Interviewer: The target is an anti-sigma factor antagonist from Sphaerisporangium, or possibly one domain of it, and the binder is a 63-residue minibinder.

Target sequence: MVYPARETGLEIQQRHVGACTVVEIAGELDMYAVPRLRATLDLALKARRPPCLVLDLGRAAFCDSLGLGLLVSTLNRVREAGGRLALVVGPGMISRLLAITNLDHHFETYATCEEAVAVVEAA

Starting binder: SAEKLIRKFERLAKKYKDDRDFQIRYESYMEGVKANPEEKEFLLRELNIFAEKFKKWMEAAAQ

Predicted structure:
């Protein structure tokens, strides 16, 4: 059975910009999406040391508690490896969620992917 | 109830005091509740979803 990408509500794209891995997420980051994204992030963290990782959530419409958990665990894994993690977050539900959960002070957030890449590469 | 959930999270935070992922989520959400009282029910419900999955994972790993 071919898995129809659009019907699951989750799209993951990965690309390399210099030393950084950019992972773009579109759709909903929930309990059904977490295993796929975790697998992608596991590979990205192993591919480079120290990891330079940008998670682009600009096209993500929703993130629940398990999605936030994956973001936190990824942050800790990147920090343990001496790397850097940046989030691309537009105005909307996810930026509000990070603020009300008080998680926003743990993450470096940027409005655009270009800003995030420029900062994490400069470090 | 909110009080019951808070006591539950306090017990879990003590039990998993060395788990950095759990501690960040617990501390951040509880600070969020203090800063945003109008979001209290939502934050506690969301934290409980995480806590229940976390508990099941830890119990399975300990088998």
């Amino acid at each position: 059975m071919v898995y129809p990408a659009r019907e699951t509500g989750l799209e993951i794209q990965q690309r390399h910009v210099g030393a950084c891995t950019v992972v773009e997420i579109a759709g909903e980051l929930d309990m059904y999406a977490v295993p796929r994204l975790r697998a992608t992030l596991d590979l990205a963290l192993k591919a480079r040391r120290p990891p330079c990782l940008v998670l682009d959530l600009g096209r993500a419409a929703f993130c629940d508690s398990l999605g936030l958990g994956l973001l936190v665990s990824t942050l800790n894994r990147v920090r343990e490896a001496g790397g850097r993690l940046a989030l691309v977050v537009g105005p909307g539900m996810i930026s509000r969620l990070l603020a009300i959960t008080n998680l926003d002070h743990h993450f470096e957030t940027y409005a655009t992917c270009e800003e995030a890449v420029a900062v994490v590469e400069a470090a | 109830s909110a009080e019951k959930l808070i006591r539950k999270f306090e017990r879990l935070a003590k039990k998993y005091k060395d788990d950095r992922d759990f501690q960040i989520r617990y501390e951040s959400y509880m600070e969020g509740v203090k800063a945003n009282p109008e979001e209290k029910e939502f934050l506690l419900r969301e934290l409980n979803i995480f806590a229940e999955k976390f508990k099941k994972w830890m119990e399975a790993a300990a088998q």

Where do they meet?

Designer: The binder's second and third helices lie across a mostly helical site, formed by target stretches around Ser65 to Asn76 and Arg96 to His106. Every structure and outcome here comes from computation, not from measurement.

Interviewer: Each step is compared with the running best, initially the starting binder. Tell me if Glu39Trp compromises binding.

Designer: Yes, binding is predicted to suffer. Glu39, on the binder's third helix, forms a salt bridge with target Arg96 and rests against Ile100. Tryptophan cannot supply that charge pairing, a plausible cause, though the variant has no reliable placement on the target. Glu39 stays.

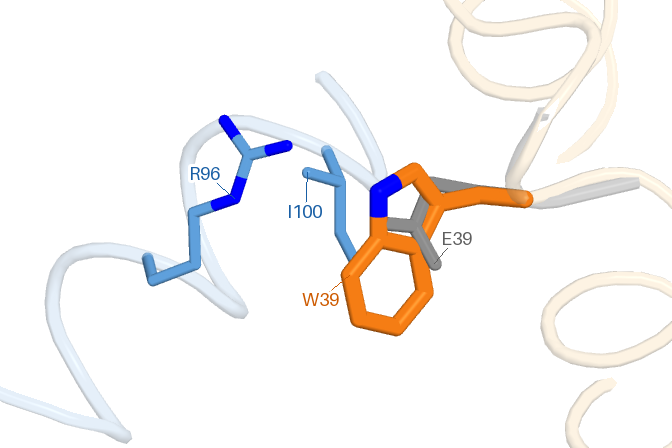
Glu39Trp laid onto the earlier pose near target Arg96 and Ile100, with the old side chain gray, the new one orange and target residues blue. In every panel, a dashed line is a polar contact in that particular model; only those that persist from model to model count as bonds in the text.

Interviewer: Suppose Leu43Tyr is introduced. What happens to binding?

Designer: It probably weakens, so leucine remains. This third-helix residue sits against target Ile100 and Thr101. Tyrosine may be too large or too polar for that spot, but how the variant docks is uncertain.

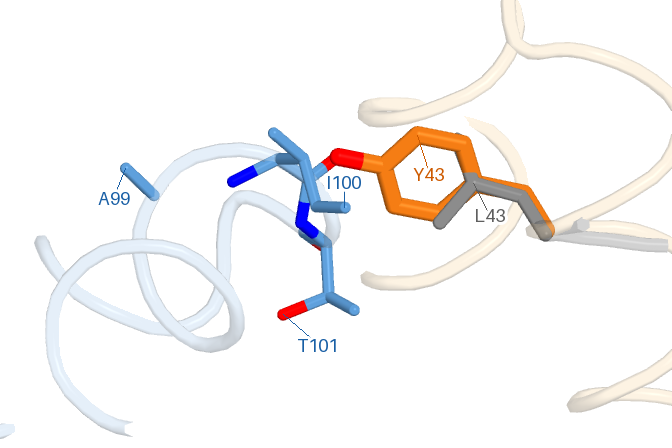
Leu43Tyr laid onto the earlier pose, with target Ala99, Ile100 and Thr101.

Interviewer: Would Glu38Ile hurt the binder's grip?

Designer: Yes, the predicted grip weakens, and the replacement is dropped. Glu38, also on the third helix, has no lasting contact with the target, and the variant's position is unresolved, so contacts don't explain the loss.

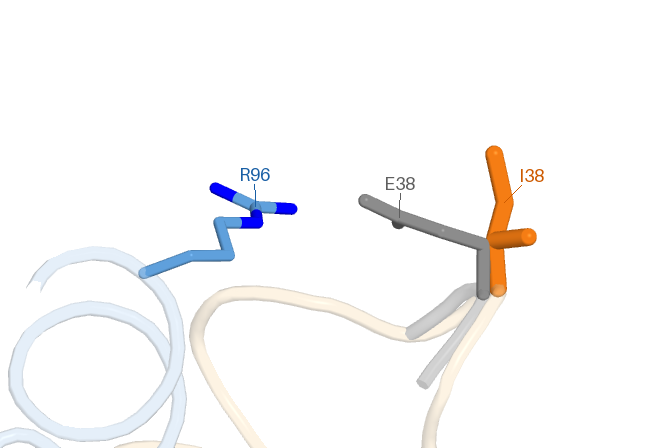
Glu38Ile laid onto the earlier pose, with target Arg96.

Interviewer: In deciding what to keep, should we expect Ala35Lys to bind worse than the running best?

Designer: No, it should bind better. Alanine, at the end of the binder's second helix, makes no consistent contact, whereas lysine hydrogen-bonds to target Asn102 and His105. Its long, flexible side chain apparently reaches polar partners that a methyl group cannot. Lys35 is carried forward.

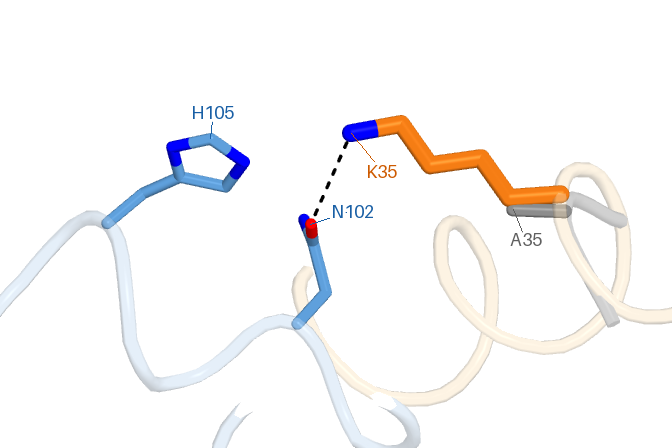
Ala35Lys with target Asn102 and His105.

Interviewer: Would Glu31Gln likely compromise the binder's hold?

Designer: Unlikely; the hold probably stays the same. Either side chain leans from the second helix onto target Asn102, suggesting that the negative charge adds little. The running best keeps Glu31.

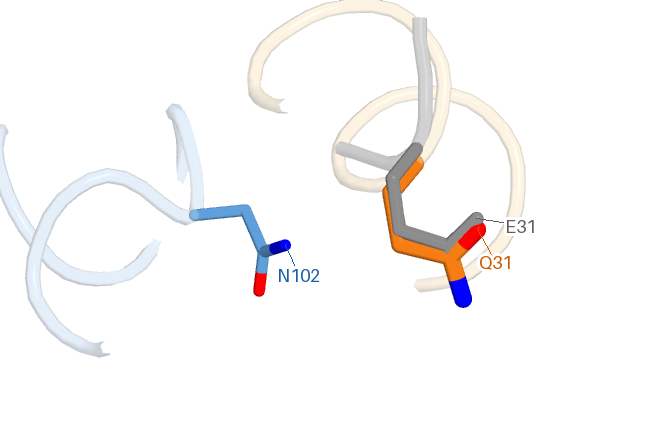
Glu31Gln with target Asn102.

Interviewer: Tell me if Glu39Ile compromises binding.

Designer: Yes, predicted binding falls sharply, so it is set aside. No dependable pose emerges, but isoleucine, like tryptophan, cannot replace the salt bridge to target Arg96. With both hydrophobic replacements losing, I infer that the charge matters more than extra nonpolar surface near target Ile100.

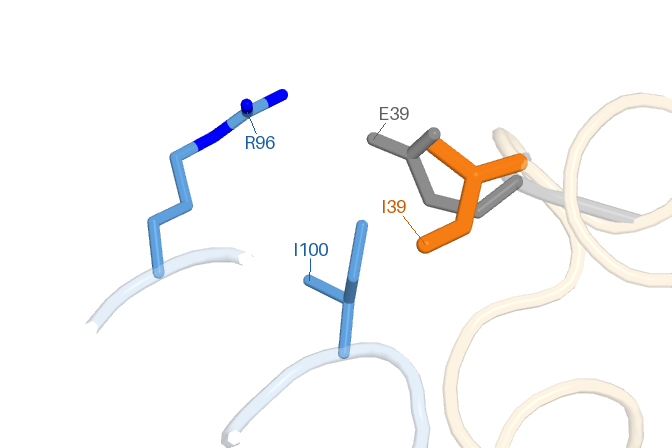
Glu39Ile laid onto the earlier pose, with target Arg96 and Ile100.

Interviewer: Suppose the binder carries Glu46Ser. What happens then?

Designer: Binding probably weakens, and Glu46 stays. This third-helix position keeps its backbone hydrogen bond to target Ser65, but elsewhere binder Tyr29 loses touch with target Leu103. Serine is shorter and less favorable in a helix, so it may change how the binder sits; the local contact alone gives no explanation.

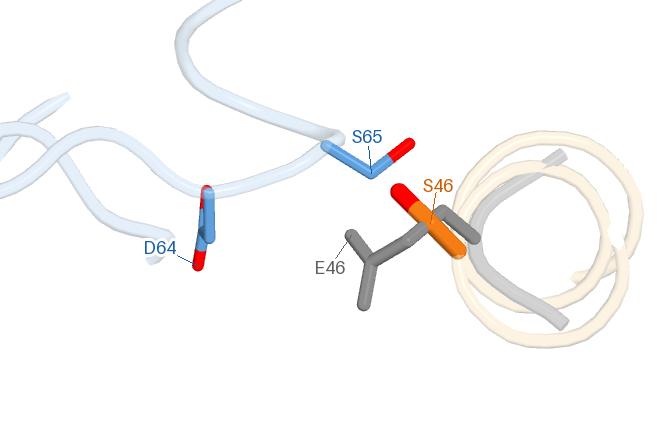
Glu46Ser with target Asp64 and Ser65.

Interviewer: Would Ser28Leu hurt the grip on the target?

Designer: Yes, it is predicted to weaken it greatly. Ser28, on the binder's second helix, nestles against target Asn102 and Leu103 and hydrogen-bonds to His106. Leucine removes the hydroxyl and probably crowds a tight space, although the variant cannot be placed with confidence. Serine is retained.

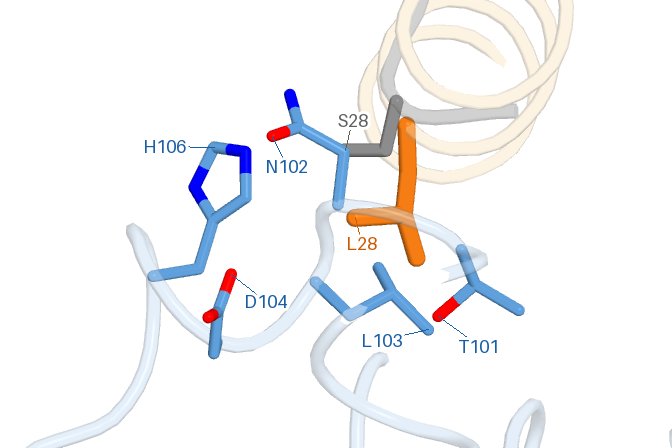
Ser28Leu laid onto the earlier pose, with target Thr101, Asn102, Leu103, Asp104 and His106.

Interviewer: Should the Phe50Tyr variant bind worse than the running best?

Designer: No, it should bind far better, and it becomes the running best. Phenylalanine on the third helix only grazes target Ser65, and tyrosine lightly brushes Ser65 and Gly69. Meanwhile binder Tyr29 parts from target Leu103, and binder Lys35 loses its hydrogen bond to target His105. The added hydroxyl may suit this partly polar surface, but the contacts don't account for so large a gain.

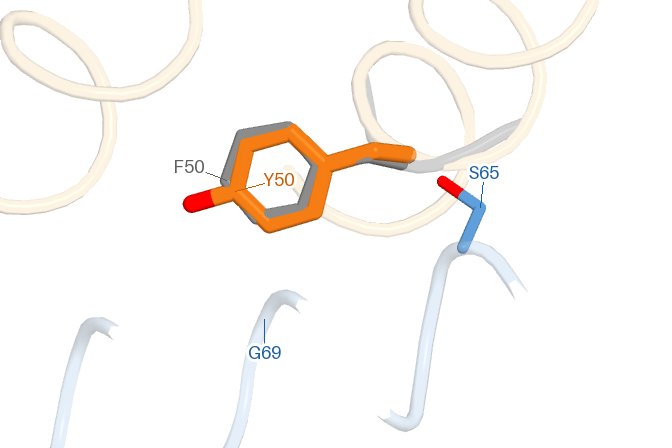
Phe50Tyr with target Ser65 and Gly69.

Interviewer: Would Arg25Met likely compromise the hold?

Designer: Unlikely; the modelled hold tightens a great deal. Arginine, on the second helix, hydrogen-bonds to the side chain and backbone of target Ser65 while lying against Leu68 and Val72. Methionine gives up those bonds, keeps the nonpolar contacts and adds target Gly69. A flexible, uncharged side chain probably suits this hydrophobic patch better, since burying a charge is costly.

Elsewhere, binder Asp21 gains a hydrogen bond to target Ser73, binder Glu46 gains one to target Ser65, and Asn36 in a binder loop meets target Ile100, while binder Ile49 leaves target Ser65. Met25 joins Lys35 and Tyr50 in the running best.

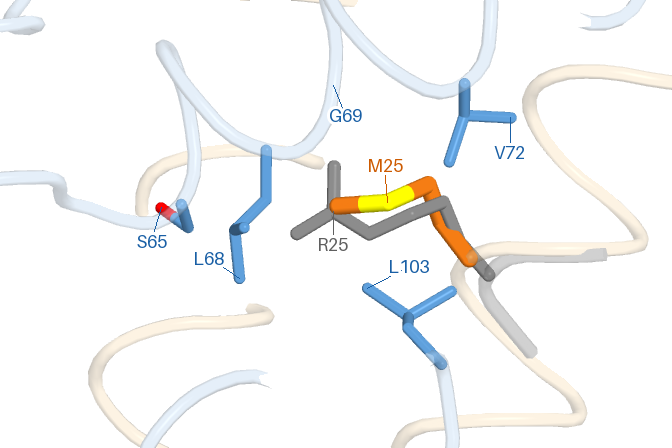
Arg25Met with target Ser65, Leu68, Gly69, Val72 and Leu103.

Interviewer: Tell me if Tyr50Lys compromises binding.

Designer: Yes, severely, in the prediction. In the running best, Tyr50 now rests against target Gly69, whereas lysine merely skims Ser65, Leu66 and Gly69. Binder Glu46 also loses packing and a hydrogen bond with target Ser65. New contacts, binder Met25 with target Leu103 and a backbone hydrogen bond between binder Tyr29 and target Thr101, don't compensate. A ring likely covers the flat surface at a glycine better than a charged chain does. Tyr50 stays.

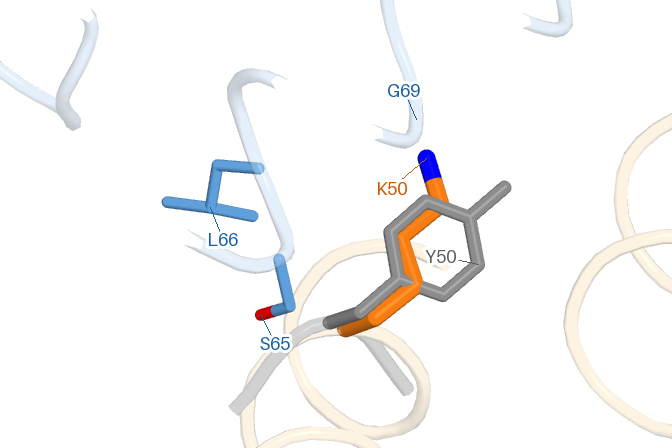
Tyr50Lys with target Ser65, Leu66 and Gly69.

Interviewer: Suppose Glu46Gln goes in. What happens to binding?

Designer: Probably little change at all, so the running best stands. Glutamine reproduces glutamate's packing and hydrogen bonds with target Ser65. Given the loss with serine, side-chain length seems to count for more here than charge.

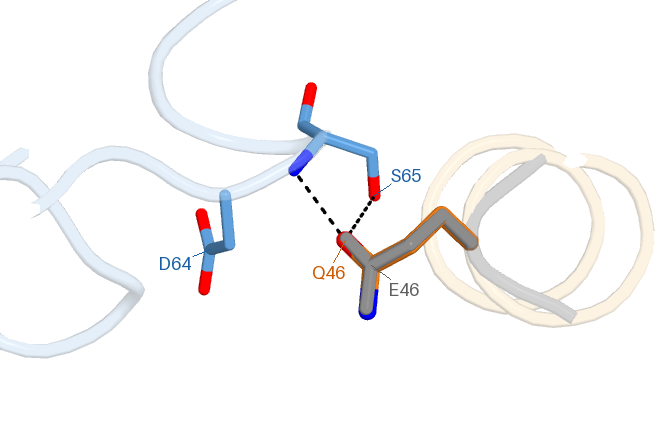
Glu46Gln with target Asp64 and Ser65.

Interviewer: Would Glu31Arg hurt the binder's grip?

Designer: No, binding should hold steady. Arginine lies against target Asn102 just as glutamate does. Negative, neutral and positive side chains fare alike, so this contact appears indifferent to charge. Glu31 remains.

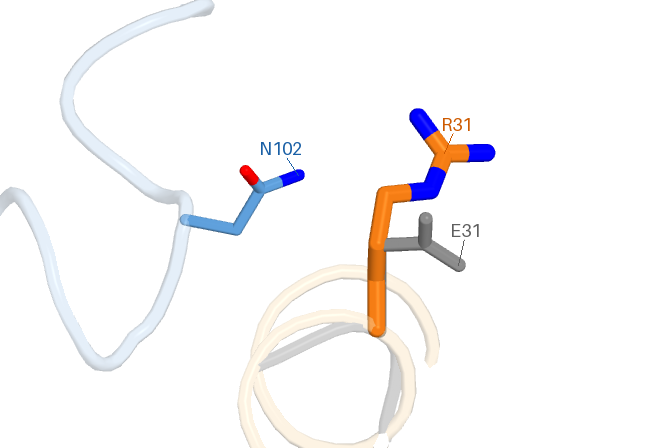
Glu31Arg with target Asn102.

Interviewer: In choosing what to carry forward, should we expect Tyr29Phe to bind worse than the running best?

Designer: No, expect about the same. Both rings reach from the second helix to target Thr101, and phenylalanine also meets Leu68. The hydroxyl looks dispensable, but removing it brings no clear benefit, so Tyr29 is kept.

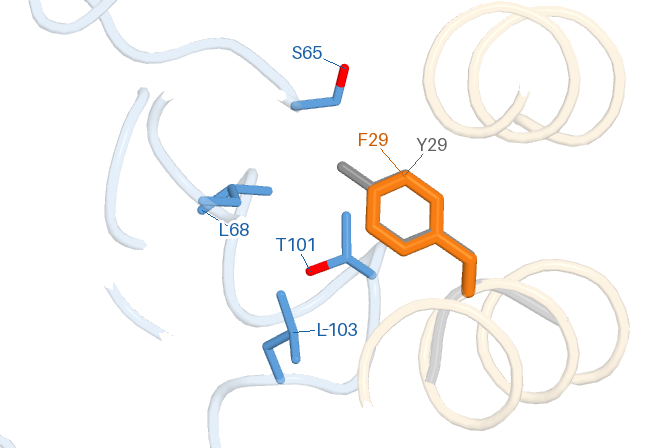
Tyr29Phe with target Ser65, Leu68, Thr101 and Leu103.

Interviewer: Is Arg20His likely to compromise the hold?

Designer: Unlikely; the predicted hold is much the same. Arginine on the second helix lies along target Asn76, which the shorter histidine scarcely reaches. That contact presumably contributes little. The running best is unchanged.

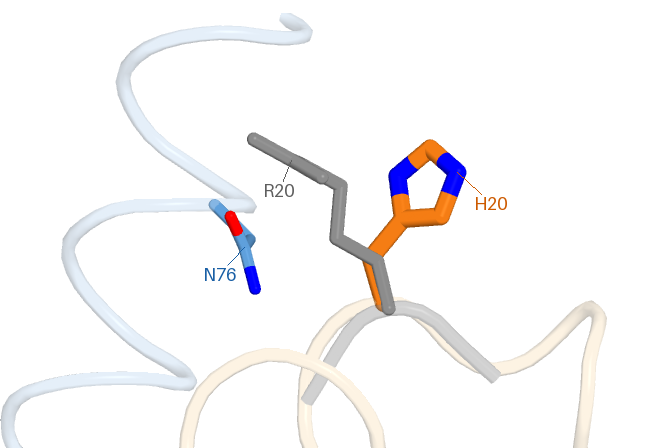
Arg20His with target Asn76.

Interviewer: Tell me if Lys35Arg compromises binding.

Designer: No, computed binding is intact. Lysine's hydrogen bond to target Asn102 gives way to glancing contacts with Asn102 and His105. The advantage over alanine may therefore lie in having a long, positive side chain here more than in one particular bond. Lys35 stays.

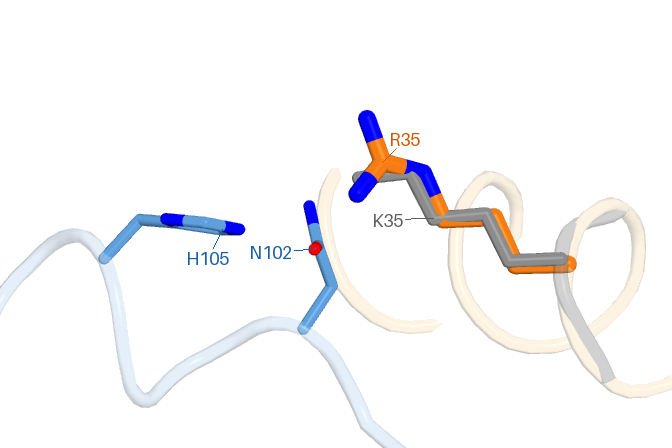
Lys35Arg with target Asn102 and His105.

Interviewer: Suppose Asp21Asn is introduced. How does binding respond?

Designer: It probably changes very little. On the second helix, asparagine keeps aspartate's hydrogen bond to target Asn76 and still touches Ser73, though without hydrogen-bonding to it. Neither that bond nor the charge seems essential. Asp21 is retained.

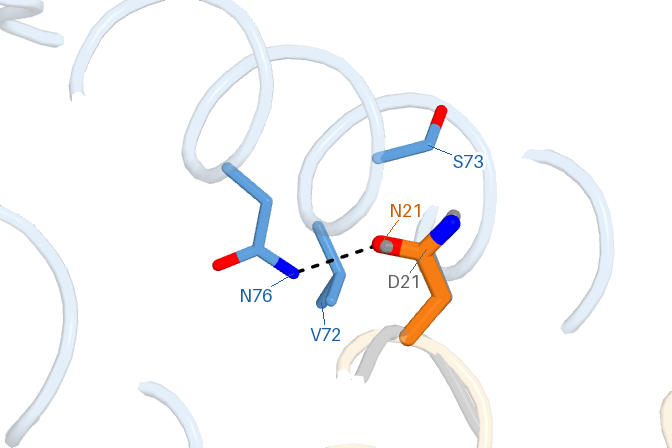
Asp21Asn with target Val72, Ser73 and Asn76.

Interviewer: Would Ile49Met hurt the grip?

Designer: No, it should stay about level. Methionine preserves this third-helix position's contact with target Leu66 and extends to Asp64, while binder Glu46 loses a hydrogen bond to target Ser65. These changes may cancel, or each may be minor. Ile49 stays.

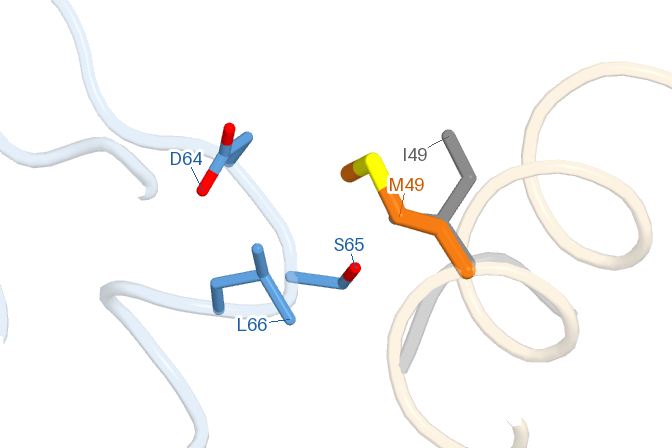
Ile49Met with target Asp64, Ser65 and Leu66.

Interviewer: Which design ranks highest overall?

Designer: Arg25Met/Ala35Lys/Phe50Tyr, which is predicted to bind far better than the start and has a confidently modelled interface.

Its sequence: SAEKLIRKFERLAKKYKDDRDFQIMYESYMEGVKKNPEEKEFLLRELNIYAEKFKKWMEAAAQ

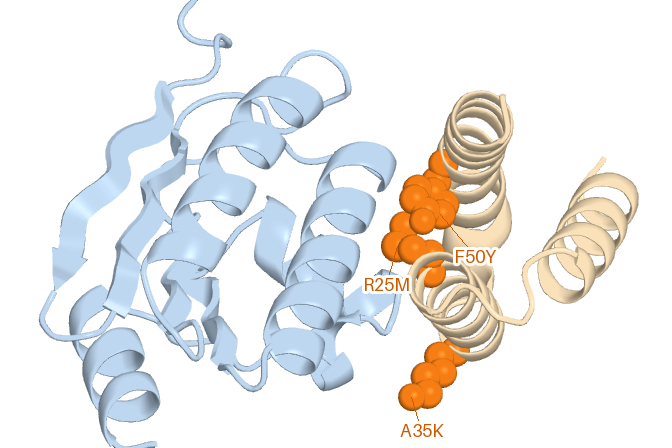
The whole final complex, with the target pale blue, the binder pale orange and the side chains changed by Arg25Met/Ala35Lys/Phe50Tyr as orange spheres.

Interviewer: So what does this target want from a binder?

Designer: The predictions favor covering the target's Leu68, Gly69 and Val72 patch with a flexible, nonpolar methionine at binder position 25, with tyrosine at 50 beside Gly69. They also favor glutamate at 39 to pair with target Arg96, leucine at 43 against target Ile100 and Thr101, and a small hydrogen-bonding serine at 28 by target His106. Position 35 does well with lysine or arginine near target Asn102, and position 46 with glutamate or glutamine against target Ser65.

Binder positions 20, 21, 29, 31 and 49 tolerate the replacements considered. The predictions advise against hydrophobic residues at 39, leucine's bulk at 28, tyrosine at 43, a short serine at 46, and positive side chains at 25 or 50. They also disfavor isoleucine at 38, so a residue without a steady target contact is not automatically free to change.